The target is the IIA component of a lichenan-specific phosphotransferase system from Bacillota, and the binder is a 114-residue nanobody.

Target sequence: MNESSYDIAFELIANAGDSKSESLMAIEAAREFNFEEANSHLEIATEKLSEAHKIQSSLIQNEARGNKVDVNIILVHAQDHLSGAILMKDQADEFIKLYEIINKLIKGEV

Starting nanobody: QVQLVESGGGLVQAGGSLRLSCAASGSTRGVYRRGWYRQAPGKQRELVAAIYTEGFIIYADSVKGRFTLSRDNAKNTVYLQMNSLKPEDTAVYYCNVKSSLGYWGQGTQVTVSS

Predicted complex (target, then binder):
Amino acid sequence: MNESSYDIAFELIANAGDSKSESLMAIEAAREFNFEEANSHLEIATEKLSEAHKIQSSLIQNEARGNKVDVNIILVHAQDHLSGAILMKDQADEFIKLYEIINKLIKGEV
Amino acid sequence: QVQLVESGGGLVQAGGSLRLSCAASGSTRGVYRRGWYRQAPGKQRELVAAIYTEGFIIYADSVKGRFTLSRDNAKNTVYLQMNSLKPEDTAVYYCNVKSSLGYWGQGTQVTVSS
Repeated sequence: MNESSYDIAFELIANAGDSKSESLMAIEAAREFNFEEANSHLEIATEKLSEAHKIQSSLIQNEARGNKVDVNIILVHAQDHLSGAILMKDQADEFIKLYEIINKLIKGEV
Repeated sequence: QVQLVESGGGLVQAGGSLRLSCAASGSTRGVYRRGWYRQAPGKQRELVAAIYTEGFIIYADSVKGRFTLSRDNAKNTVYLQMNSLKPEDTAVYYCNVKSSLGYWGQGTQVTVSS
């Protein structure tokens, strides 16, 4: 039974999914000009990405030591989730900035 | 953060059936795996069956074809249907949930008499 191989891939998927969900909630909060809430969600998204990156770094370090993990389709799928979560978090950063500008324009401050 | 409530254990004759339930409450964020382990006296705790969030299920070889793991996402509950029980299935059965942390139930005794 290859339990640890499945655990690694699904843990990556779970953390990436949590980060993506938090990034989307950050954008939603920023759309309503709730910037404290938006930044709180973005912090959680960043934390979940950091957890996923630690898992990924451990795999890379082990491979460099000669302890290769067999690549399977579930692990490849996990990389897609990680990539999407990174992109979504970067987009959430930009949307917060954009809504901050929009809010200032509405209030006549620019 | 996750609380686990197990039920369904007990005494049963060889060849009989039991159904274990494990209800989870609290935050399920980041949970990627739910399942059952068992520990017989003097033996190491061993995996019985686990289900991953995307529906992929694994079974220990000793239970394949006899045990079936299922879930009800609405009730946040997993079930272990144990058929054709044998005396060697006698153990304390533990519900387990994995996220960044592992969570364990208190255990439920299953005793199979010959």

The site is mostly helical, with the target's aromatic Y6 and F10 lying among acidic residues such as E3, D7 and E11. Numbering is sequential along each chain, not by an antibody scheme. All structures and effects on binding are computed, not measured. Each variant carries substitutions in the nanobody and is compared with the template, the best design so far.

Q: What does R29S+E54D+S99G, spanning all three CDRs, do?

A: It ranks worse, and the model cannot place it reliably. In the template, the binder's R29 forms a salt bridge with target E22, E54 rests against target F10, and S99 grazes target E11. Lost charge or reach could matter, but the substitutions cannot be judged separately.

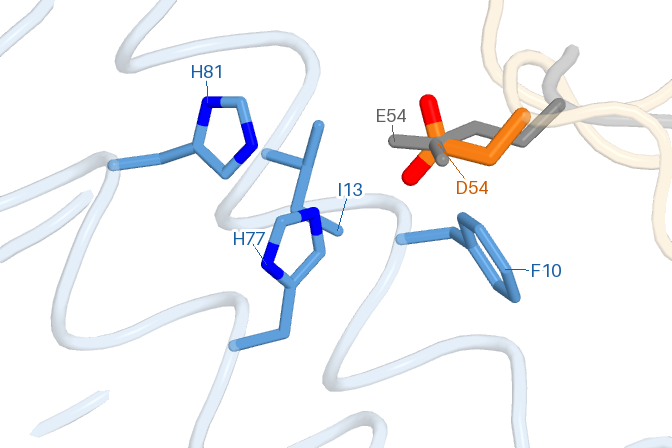
E54D near target F10, I13, H77 and H81, with the old side chain gray, the new one orange and target residues blue. In every panel, a dashed line is a polar contact in that particular model; the text follows the consensus of the predictions, so the two can differ.

Q: How does Y52D in CDR2 fare?

A: It is predicted to bind worse, with no dependable pose. The tyrosine packs against target Y6, D7 and F10 and hydrogen-bonds to D7. Aspartate removes the ring and may be repelled by that acidic neighbor.

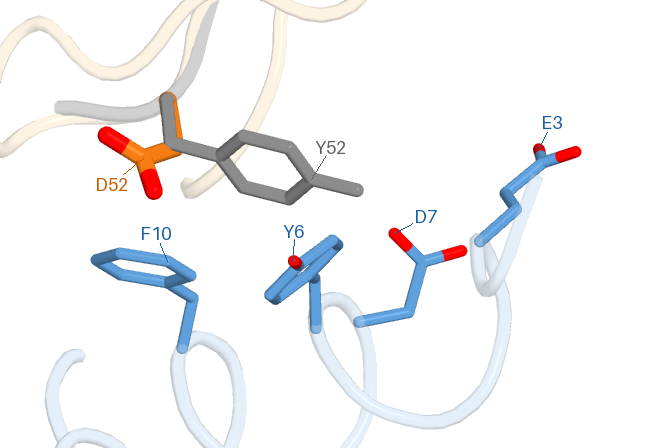
Y52D overlaid on the template's pose, with target E3, Y6, D7 and F10.

Q: What about Y52F?

A: The ranking is about the same, so the template stays. The ring still meets target Y6 and F10 but loses D7, as does the binder's K98. Meanwhile, binder E54 trades target F10 for hydrogen bonds to H77 and H81. The hydroxyl seems dispensable, perhaps because new contacts compensate.

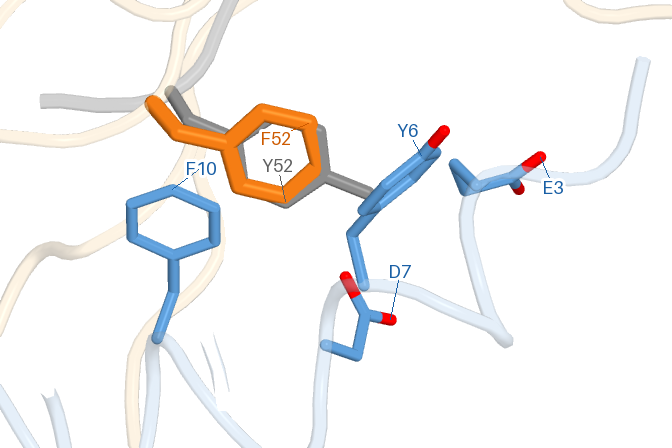
Y52F with target E3, Y6, D7 and F10.

Q: What follows from Y32W in CDR1?

A: This variant ranks better and becomes the template. Tryptophan keeps the packing on target D7, F10 and E11 and extends to A14. Binder F56 also gains target I74, while binder G30 loses its backbone hydrogen bond to D18. The larger ring probably covers more of the helix.

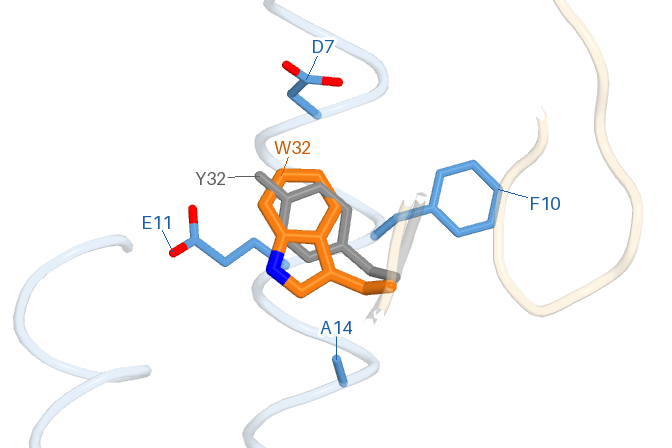
Y32W with target D7, F10, E11 and A14.

Q: How does E54W in CDR2 compare?

A: It ranks far worse and finds no reliable placement. The glutamate lies against target F10, and a bulky indole may not fit there in this version of the loop.

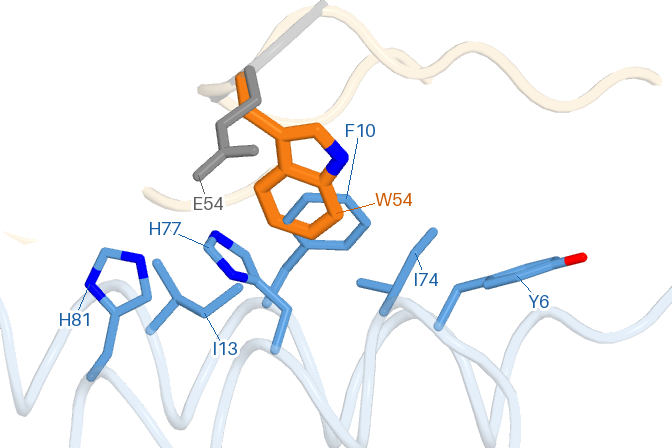
E54W overlaid on the template's pose, with target Y6, F10, I13, I74, H77 and H81.

Q: What is the effect of Y59F in CDR2?

A: Predicted binding is about unchanged, and the template stands. Neither ring touches the target consistently, so the hydroxyl likely has little to contribute.

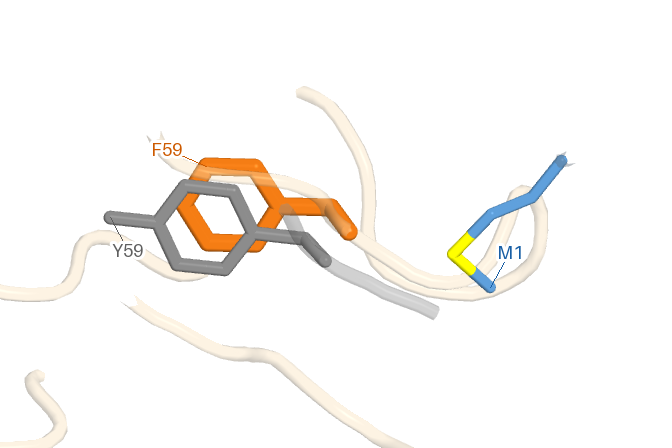
Y59F with target M1.

Q: What happens with G30L+T53K+F56T, in CDR1 and CDR2?

A: The variant is predicted to bind far worse, and its pose is uncertain. Binder G30 and T53 only brush the target, whereas F56 packs on target Y6, F10 and I74. Losing that ring is a plausible cause, though the added bulk at 30 and 53 could also interfere.

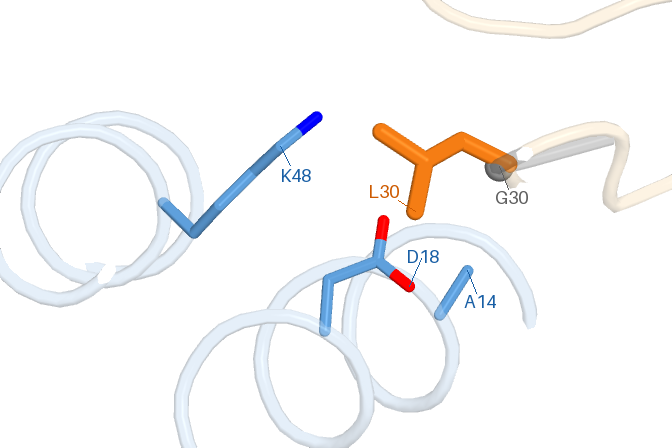
G30L overlaid on the template's pose, with target A14, D18 and K48.

Q: Where does Y52G rank?

A: About level with the template, which is retained. Glycine gives up the tyrosine's contacts and scarcely reaches target F10. However, binder R33 and I58 now pack on F10, and T53 replaces W32 against target A14. Neighbors appear to make up for the missing ring.

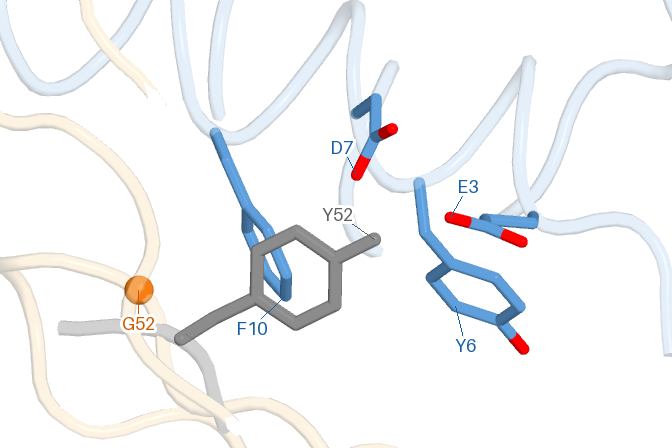
Y52G with target E3, Y6, D7 and F10.

Q: What does R33K in CDR1 bring?

A: It is predicted to bind better and is carried forward alongside Y32W. Lysine keeps the salt bridges to target E3 and D7, while its packing shifts from E3 to D7. The slimmer cation may sit more comfortably between these acids.

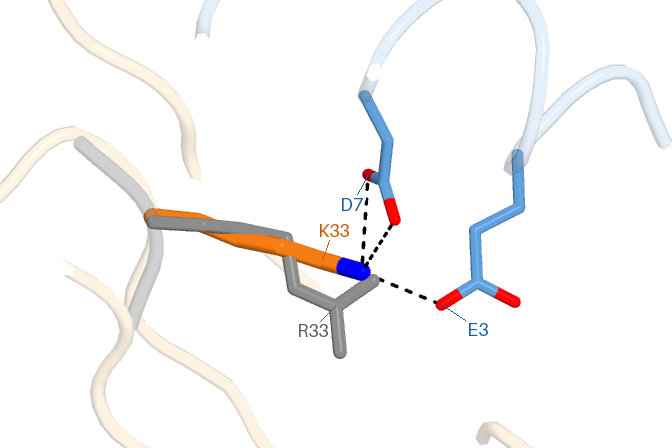
R33K with target E3 and D7.

Q: How does E54W fare on this template?

A: It ranks far worse. The glutamate has no stable contact here, and the tryptophan lands on target Y6 and F10. Binder S100 gains target A14 and D18, but W32 loses A14, Y52 loses F10 and F56 loses Y6. The new ring seems to displace established packing.

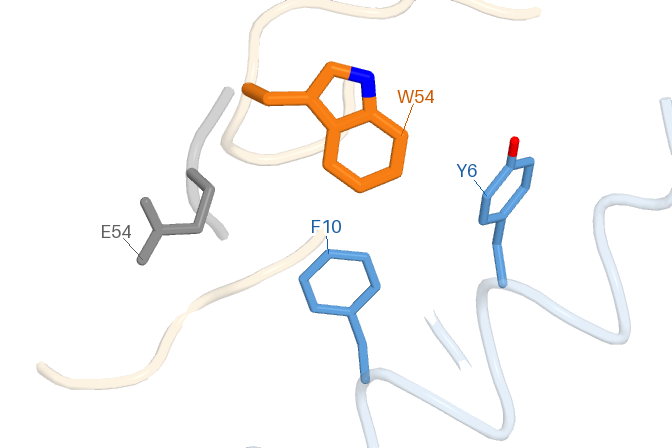
E54W with target Y6 and F10.

Q: And Y59F on this template?

A: The ranking barely moves, so it is not kept. Either ring just grazes target M1. A salt bridge appears between binder R29 and target E22, without evident benefit.

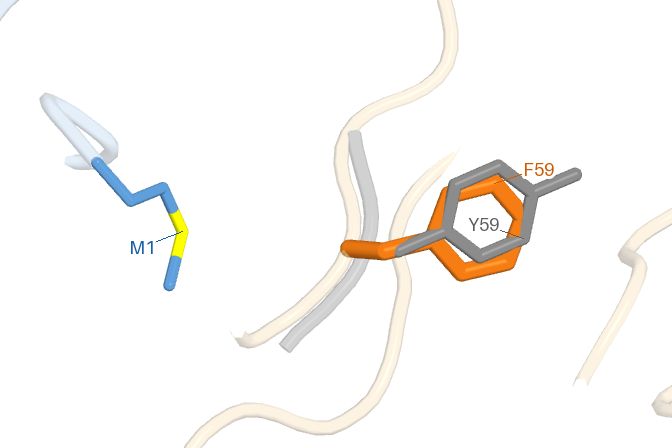
Y59F with target M1.

Q: What is the result of Y52L?

A: Predicted binding is far worse, and no trustworthy pose emerges. Branched leucine may neither mimic the flat ring against target Y6 and F10 nor allow the rearrangement seen with glycine.

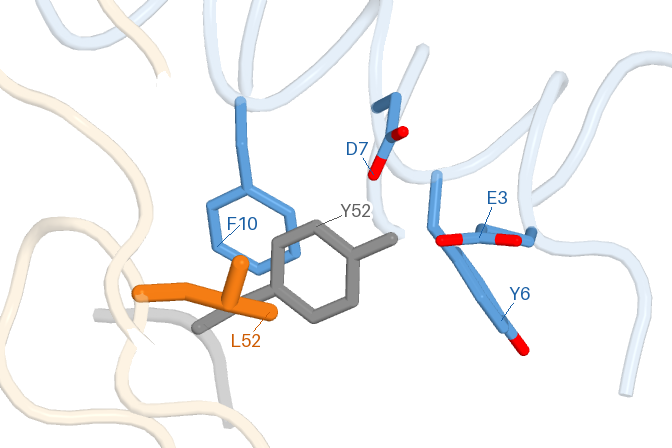
Y52L with target E3, Y6, D7 and F10.

Q: How does Y59V compare?

A: It ranks about the same, leaving the template in place. Valine, like tyrosine, only skims target M1, suggesting that this peripheral position needs no ring.

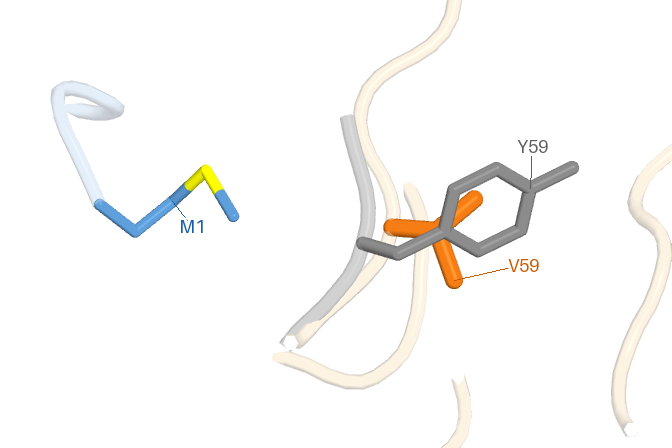
Y59V with target M1.

Q: What does Y52K+F56V+I58H do in CDR2?

A: It ranks far worse and cannot be positioned with confidence. It removes the binder's Y52 and F56 rings from target Y6 and F10 and replaces the isoleucine that packs on target M1, E3 and Y6. Together, these changes probably dismantle a hydrophobic patch, though each one's share is unknown.

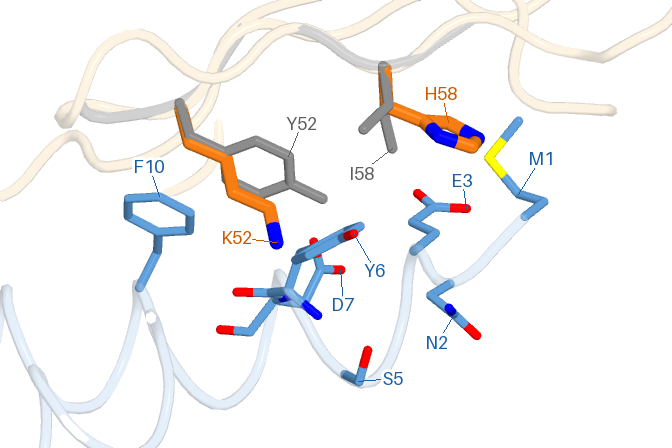
Y52K and I58H overlaid on the template's pose, with target M1, E3, Y6, D7 and F10.

Q: What about T53L+E54W+Y59F, also in CDR2?

A: It ranks better, and all three substitutions enter the template. Leucine packs on target F10, which threonine only brushed. Tryptophan reaches target F10, I13, H77 and H81, where glutamate had no lasting contact. Binder F59 stays marginal, and R29 pairs with target E22.

On the same template, E54W alone ranks far worse and Y59F alone is neutral, so the tryptophan depends on its companions. Leucine may steer it away from target Y6, but T53L is never tested alone.

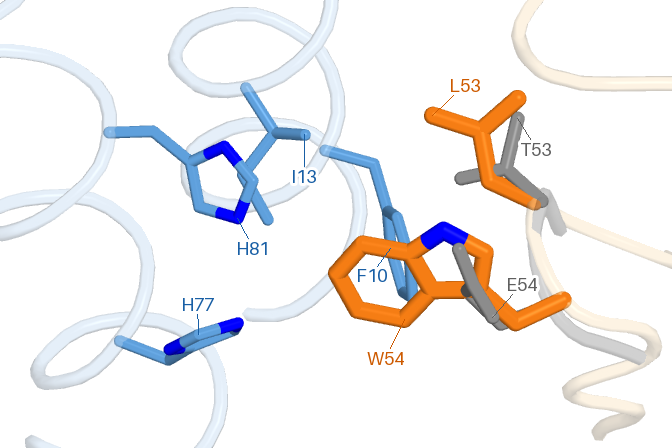
E54W and T53L with target F10, I13, H77 and H81.

Q: What comes of W32F+L53A+K98N, across the three CDRs?

A: The variant is predicted to bind far worse. Phenylalanine keeps target E11 and A14 but loses D7 and F10, alanine no longer holds F10, and asparagine gives up the salt bridge to D7. Any of these losses could contribute.

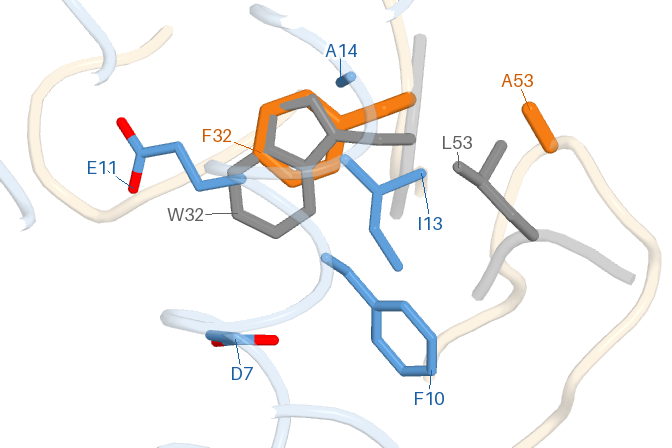
W32F and L53A with target D7, F10, E11, I13 and A14.

Q: How does Y52S fare?

A: It ranks far worse, with no settled pose. Serine has a hydroxyl but lacks the ring that spans target Y6, D7 and F10. Size alone cannot explain this, since glycine is tolerated on an earlier template.

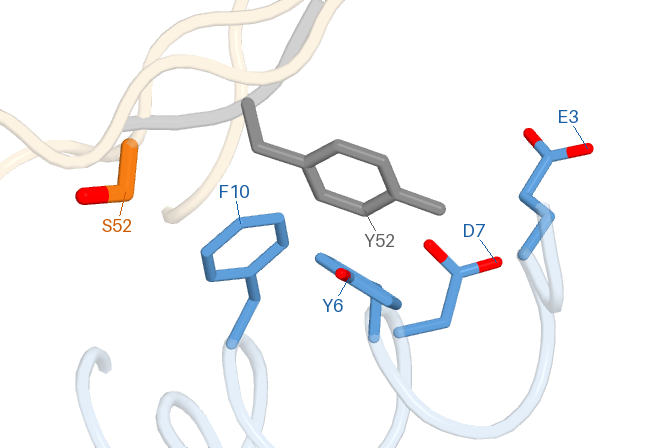
Y52S with target E3, Y6, D7 and F10.

Q: And Y52V?

A: Predicted binding is far worse, and the placement is unreliable. As with leucine, hydrophobicity alone seems unable to replace the ring against target Y6 and F10. Glycine's backbone freedom may explain its exception, but the contacts do not establish that.

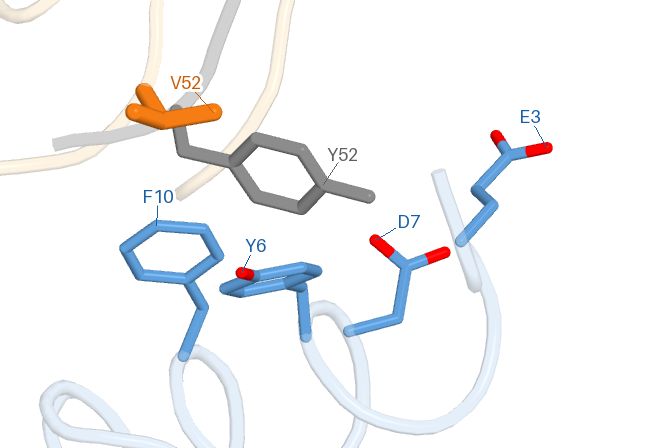
Y52V with target E3, Y6, D7 and F10.

The best design overall is Y32W+R33K+T53L+E54W+Y59F. It ranks far better than the start, and its predicted interface is moderately confident.

Final nanobody: QVQLVESGGGLVQAGGSLRLSCAASGSTRGVWKRGWYRQAPGKQRELVAAIYLWGFIIFADSVKGRFTLSRDNAKNTVYLQMNSLKPEDTAVYYCNVKSSLGYWGQGTQVTVSS

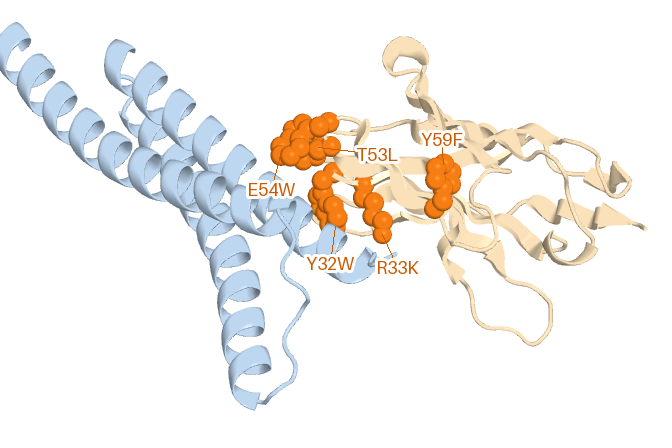
The final complex, with the target pale blue, the binder pale orange and side chains that differ from the start as orange spheres.

The predictions favor a binder that surrounds target F10 with aromatic and hydrophobic side chains. That means tryptophan at binder position 32, reaching target A14, and tyrosine or phenylalanine at 52. Leucine at 53 is favored together with tryptophan at 54, which extends to target I13, H77 and H81. Binder F56 and I58 cover target Y6, with framework L47 against M1 and E3.

Around this core, the target's acids are met by positive charges: binder K33 pairs with E3 and D7, K98 with D7, and R29 with E22. Framework Y37 adds a hydrogen bond to target E3. Position 59 tolerates every side chain tried.

The predictions disfavor aspartate, serine, leucine or valine at binder position 52, tryptophan at 54 introduced alone, and combinations that strip packing from target Y6 and F10.